# Tuning a nanobody against a bacterial carrier domain

The target is a bacterial carrier domain-containing protein. The binder, a nanobody, sits on a mostly helical surface where nonpolar and acidic side chains lie close together.

Target sequence: MTKDDVFAAVKEVILDTLPDLDASLVTPERSLSELGANSVDRAEIVVSSMAALRVKASALELREAKNIGGLVDILHGKTEVRA

Starting binder sequence: QVQLVESGGGLVQAGGSLRLSCAVSGRISSILSMGWFRQAPGKEREFVATIFPIIDLPLYADSVKGRFTISRDTAKNMVFLQMNSLKIEDTALYYCAVLLLVPRGSRFRGGKAVYWGQGTQVTVSS

All structures and outcomes here are computed, by comparing predicted interfaces, and none is measured. Numbering is sequential along each chain, and every mutation is in the binder.

At the start, the binder's Leu32 (in the CDR1 loop) and Phe52, Ile54 and Ile55 (CDR2) gather around target Val47, while its Phe47, Thr50 and Leu59 cover target Val40. In CDR3, Arg109 forms a salt bridge with target Glu12, and Lys112 engages target Glu44 and Thr17.

## CDR3 and CDR2 along the helical face

Q: What happens on changing serine 30 to asparagine, glycine 110 to valine and glycine 111 to serine?

A: This mutant is predicted to bind more tightly and becomes the running best. Only Val110, in CDR3, gains a steady contact of its own, with target Ala52; binder Leu101 also picks up target Ser48. Added nonpolar packing plausibly helps, though no mutation is tested alone.

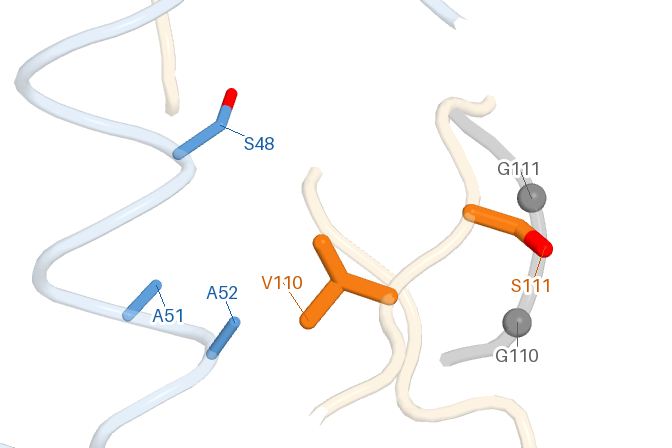
Glycine 110 to valine and glycine 111 to serine, with old side chains gray, new ones orange, and target Ser48, Ala51 and Ala52 blue. These views use one predicted model apiece and draw its polar contacts as dashes; the description keeps to bonds found in a majority of the models.

Q: What about phenylalanine 52 to valine, isoleucine 54 to valine and arginine 107 to leucine?

A: The predicted loss is large. Binder Phe52 normally spans target Val40, Ala43, Glu44 and Val47, a patch that valine is probably too short to cover. The mutant cannot be placed reliably, so its contacts are unknown.

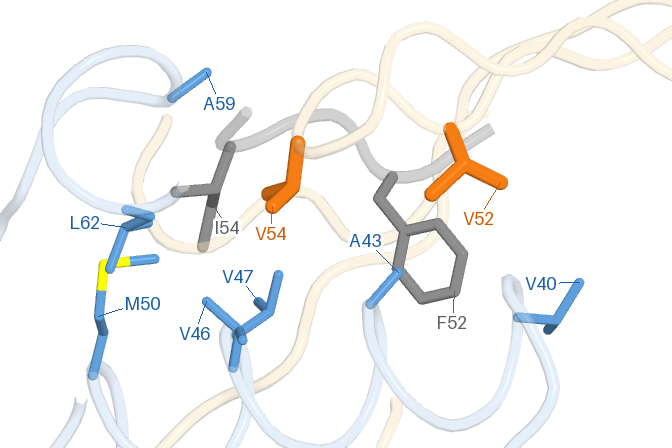
Phenylalanine 52 to valine and isoleucine 54 to valine, near target Val40, Ala43 and Val47.

Q: How does CDR3 respond to leucine 99 to phenylalanine, leucine 101 to tyrosine and arginine 109 to phenylalanine?

A: The calculation strongly disfavors them. Binder Tyr101 shifts from target Ser48 to Ala51, and Phe109 trades the salt bridge with target Glu12 for packing against Ala51 and Ala52. Binder Lys112 loses its hydrogen bond to target Thr17, suggesting that the rings unsettle the loop.

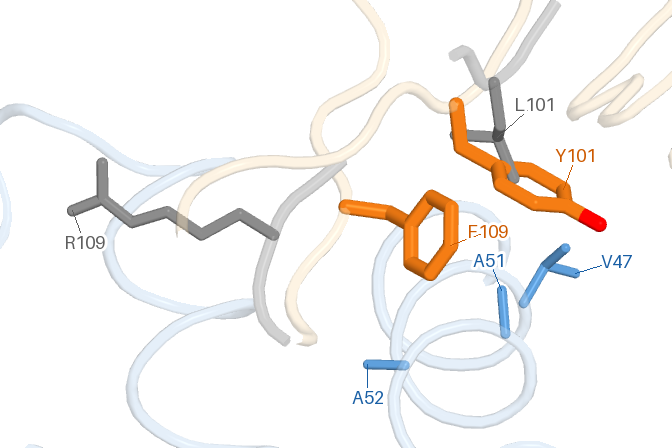
Arginine 109 to phenylalanine and leucine 101 to tyrosine near target Ala51 and Ala52, with the old binder laid onto the new pose.

## Around target Val40, Glu44 and Val47

Q: What follows from leucine 32 to isoleucine, leucine 57 to tyrosine, leucine 59 to proline and phenylalanine 108 to isoleucine?

A: A much weaker binder is expected. Position 32 exchanges target Glu44 for Ser48, position 59 loses target Ser39, and position 108 loses target Met1. Proline may also strain CDR2, and new packing elsewhere does not compensate.

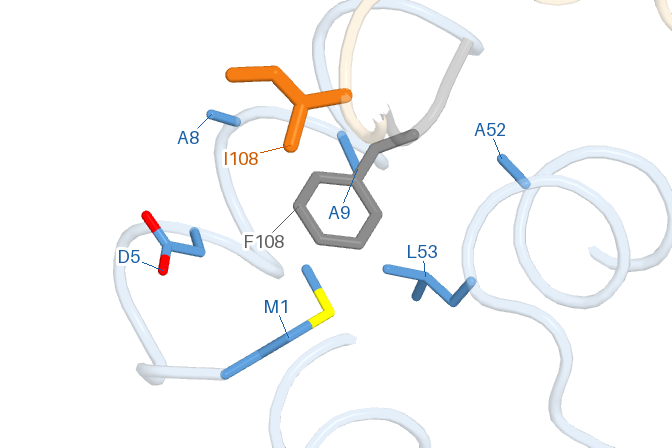
Phenylalanine 108 to isoleucine, near target Met1 and Ala9.

Q: And leucine 32 to phenylalanine, threonine 50 to leucine, leucine 57 to isoleucine and leucine 59 to isoleucine?

A: The predicted effect is strongly negative, and no dependable complex emerges. The original residues lie along target Ser39 to Val47, where extra bulk at binder positions 32 and 50 may not fit.

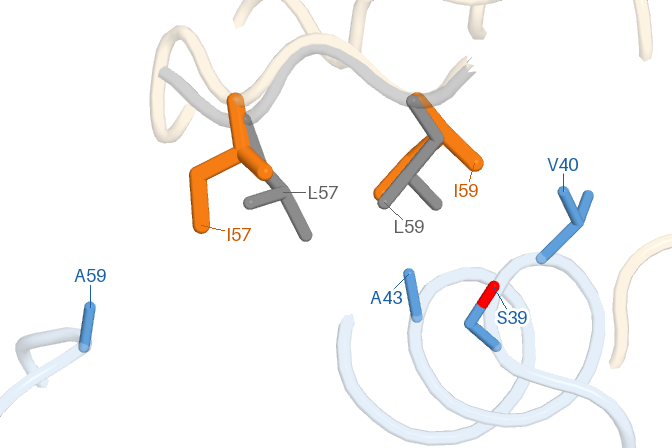
Leucine 59 to isoleucine and leucine 57 to isoleucine, laid onto the earlier pose near target Ser39, Val40 and Ala43.

Q: How do isoleucine 55 to tryptophan, leucine 59 to valine and phenylalanine 108 to methionine fare?

A: They give a predicted loss. Binder Trp55 reaches beyond target Val47 to Val46, Met50, Ala59 and Leu62, and hydrogen-bonds to the Ala57 backbone. Meanwhile binder Val59 loses target Ser39, and Met108 swaps target Ala9 for Asp5. A broader footprint does not guarantee a better design.

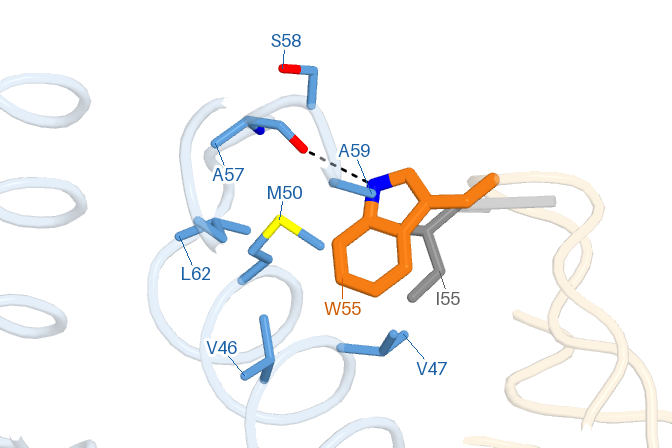
Isoleucine 55 to tryptophan, among target Val47, Met50, Ala57 and Leu62.

Q: What of isoleucine 55 to methionine, leucine 57 to serine and leucine 99 to alanine?

A: This mutant is predicted to bind far more weakly. Binder Met55 keeps target Val47, but the shortened side chains give up glancing contacts with target Ala43 and Glu44. Those leucines may support their neighbors, since contacts with target Ser39 and Thr17 vanish too.

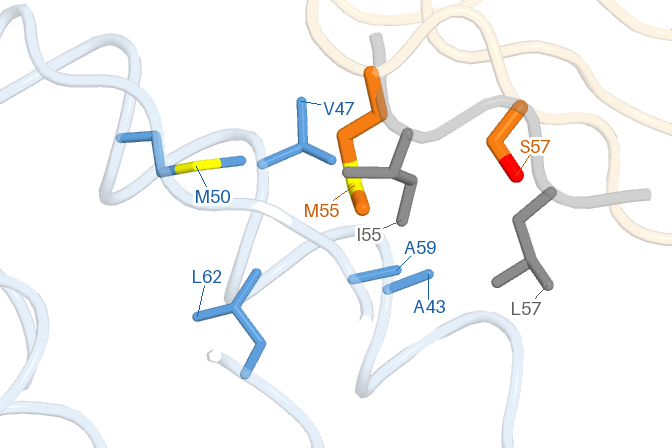
Isoleucine 55 to methionine and leucine 57 to serine, near target Ala43 and Val47.

Q: What does leucine 32 to lysine do alone?

A: It brings a large predicted loss. Binder Lys32 forms a salt bridge with target Glu44 but abandons Val47, and binder Lys112 loses its hydrogen bond to target Thr17. A charge pair seems a poor substitute for nonpolar packing here.

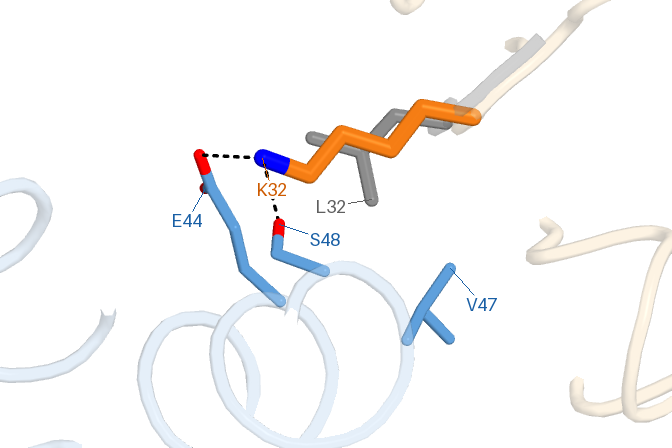
Leucine 32 to lysine, beside target Glu44, Val47 and Ser48.

## CDR3 and the target's N-terminal region

Q: Does phenylalanine 108 to tyrosine matter?

A: Predicted binding is essentially unchanged, and the running best keeps phenylalanine. The ring, now bearing a hydroxyl, holds target Met1 but leaves Ala9, so that second contact appears dispensable.

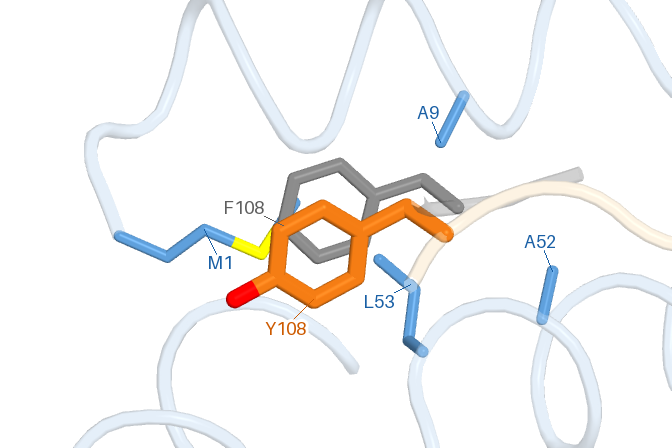
Phenylalanine 108 to tyrosine, near target Met1 and Ala9.

Q: What comes of leucine 32 to proline, isoleucine 55 to leucine, phenylalanine 108 to leucine and lysine 112 to threonine?

A: The set is heavily disfavored by the calculation, which finds no trustworthy placement. Threonine cannot reproduce the salt bridge from binder Lys112 to target Glu44, and proline may distort CDR1, but the causes cannot be separated.

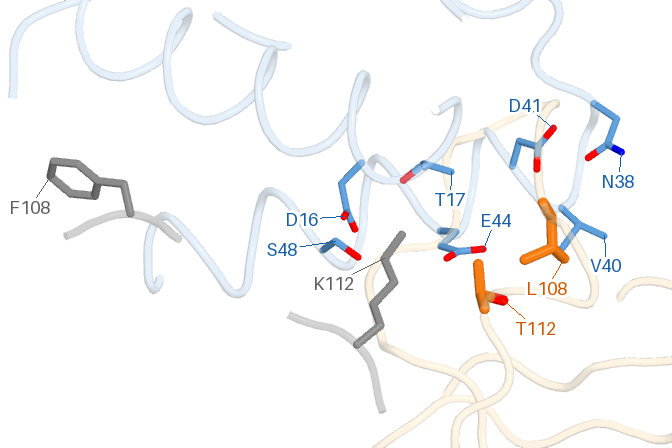
Phenylalanine 108 to leucine and lysine 112 to threonine, laid onto the earlier pose with target Asp16, Thr17 and Glu44.

## CDR1 and CDR2 over target Val47

Q: What if we change phenylalanine 52, isoleucine 54 and phenylalanine 108 each to methionine?

A: Binding is predicted to be much weaker. Binder Met54 adds target Met50 and Ala51, but Met52 loses target Val40 and Met108 loses target Ala9. Flexible chains may replace flat rings poorly.

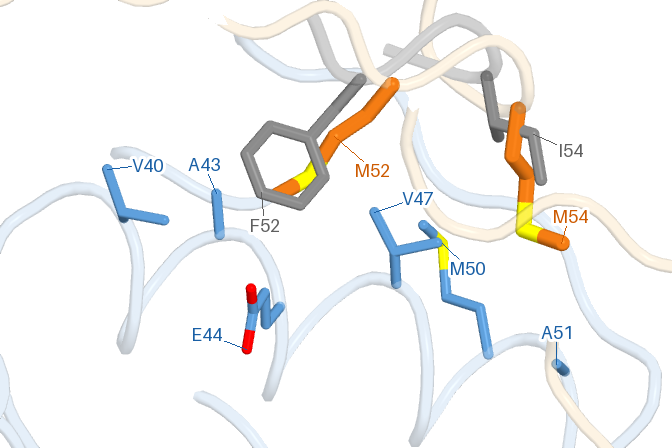
Phenylalanine 52 to methionine and isoleucine 54 to methionine, near target Val40, Val47 and Met50.

Q: And phenylalanine 52 to leucine by itself?

A: The predicted loss is again large. Leucine retains target Ala43, Glu44 and Val47 but misses Val40. Together with the valine and methionine mutants, this suggests that the position needs the broad aromatic face, beyond simply being nonpolar.

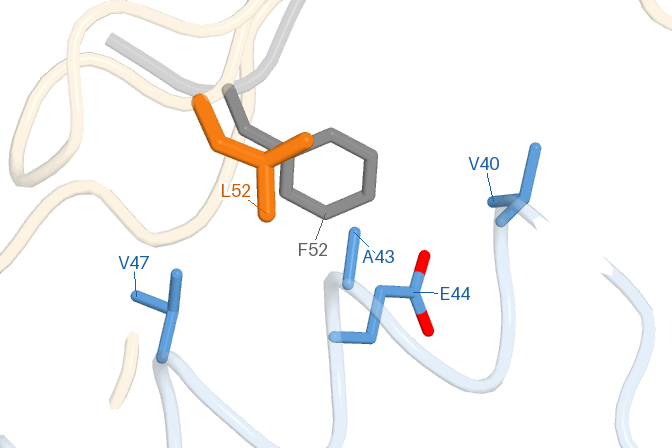
Phenylalanine 52 to leucine, against target Val40, Ala43, Glu44 and Val47.

Q: How does isoleucine 54 to alanine turn out?

A: It is a predicted gain, and Ala54 joins the running best. Both side chains touch target Val47, so the contacts do not explain it. Perhaps a smaller residue lets CDR2 settle more easily.

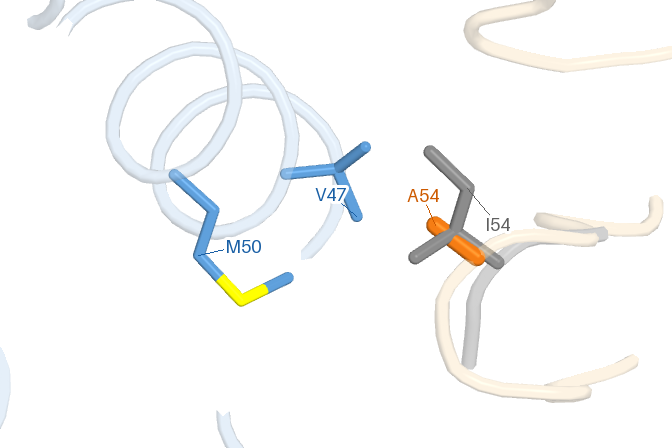
Isoleucine 54 to alanine, beside target Val47 and Met50.

Q: How does leucine 32 to threonine turn out?

A: A far weaker binder is expected. Threonine keeps target Val47 but no longer reaches Glu44, and binder Leu59 loses target Ser39. Leucine covers both Glu44 and Val47, which isoleucine, lysine and threonine all fail to do.

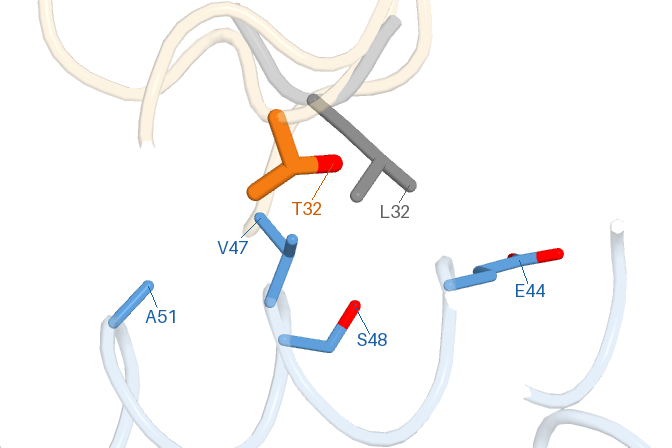
Leucine 32 to threonine, beside target Glu44 and Val47.

## The edges of the site

Q: What results from valine 102 to isoleucine, arginine 104 to glycine, arginine 107 to proline and arginine 109 to serine?

A: The calculation favors this mutant, and all four mutations enter the running best. Salt bridges from binder Arg104 to target Asp16 and from binder Arg109 to target Glu12 disappear, while Val110 gains target Ser48. Exposed salt bridges often contribute little, and glycine and proline may reshape CDR3, but the credit belongs to the group.

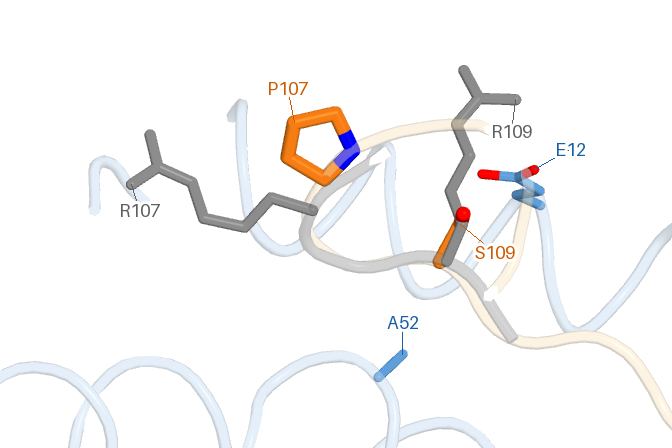
Arginine 109 to serine and arginine 107 to proline, with target Glu12 and Ala52.

Q: What about alanine 54 to asparagine, isoleucine 55 to phenylalanine, serine 106 to arginine and phenylalanine 108 to isoleucine?

A: The predicted effect is sharply negative. Like tryptophan earlier, binder Phe55 spreads onto target Val46, Met50, Ala59 and Leu62. However, binder Leu59 loses target Ser39 and Val110 loses target Ser48, possibly because added bulk shifts the binder.

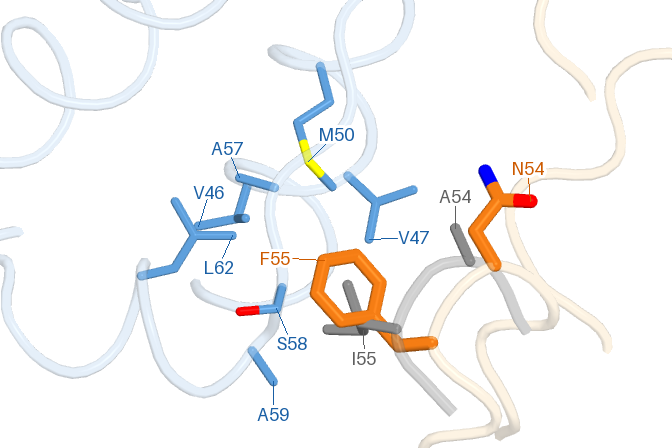
Isoleucine 55 to phenylalanine and alanine 54 to asparagine, near target Val47, Met50 and Leu62.

Q: What does phenylalanine 108 to glycine do?

A: It is predicted to weaken binding, so phenylalanine stays. Glycine makes a backbone hydrogen bond with target Ala52, but the contact with target Met1 goes, and binder Val110 loses target Ser48 and Ala51. The ring may help position the loop.

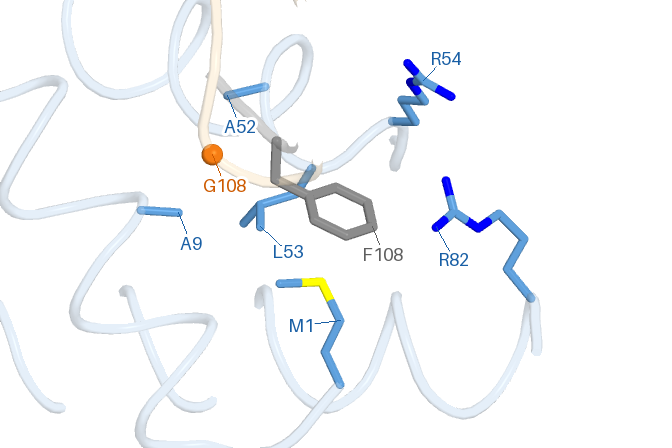
Phenylalanine 108 to glycine, near target Met1 and Ala52.

## The whole interface

The overall best carries Asn30, Ala54, Ile102, Gly104, Pro107, Ser109, Val110 and Ser111. It is predicted to bind far more tightly than the start, with a confidently modelled interface.

Final binder sequence: QVQLVESGGGLVQAGGSLRLSCAVSGRISNILSMGWFRQAPGKEREFVATIFPAIDLPLYADSVKGRFTISRDTAKNMVFLQMNSLKIEDTALYYCAVLLLIPGGSPFSVSKAVYWGQGTQVTVSS

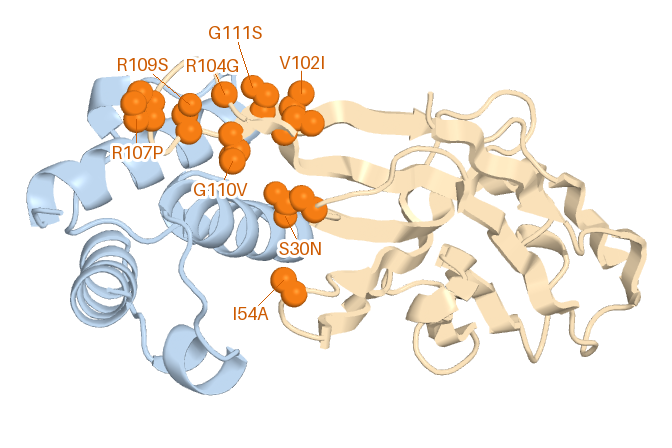
The final complex, with the target pale blue, the binder pale orange and side chains that differ from the start as orange spheres.

The predictions favor a closely fitted nonpolar core. Binder Leu32 and aromatic Phe52, over target Glu44 and Val47, have the clearest support. Beside them, binder Ile55 meets target Val47, Phe47 and Leu59 cover target Val40, and position 54 does better with alanine than isoleucine.

In CDR3, the favored design has Val110 against target Ser48, Ala51 and Ala52, a ring at 108 against target Met1, and positively charged Lys112 linking target Asp16, Thr17 and Glu44. The arginines at 104, 107 and 109 appear expendable.

The predictions argue against polar residues at binder position 32, removing the ring at 52, and combinations that add bulky side chains at the expense of existing contacts.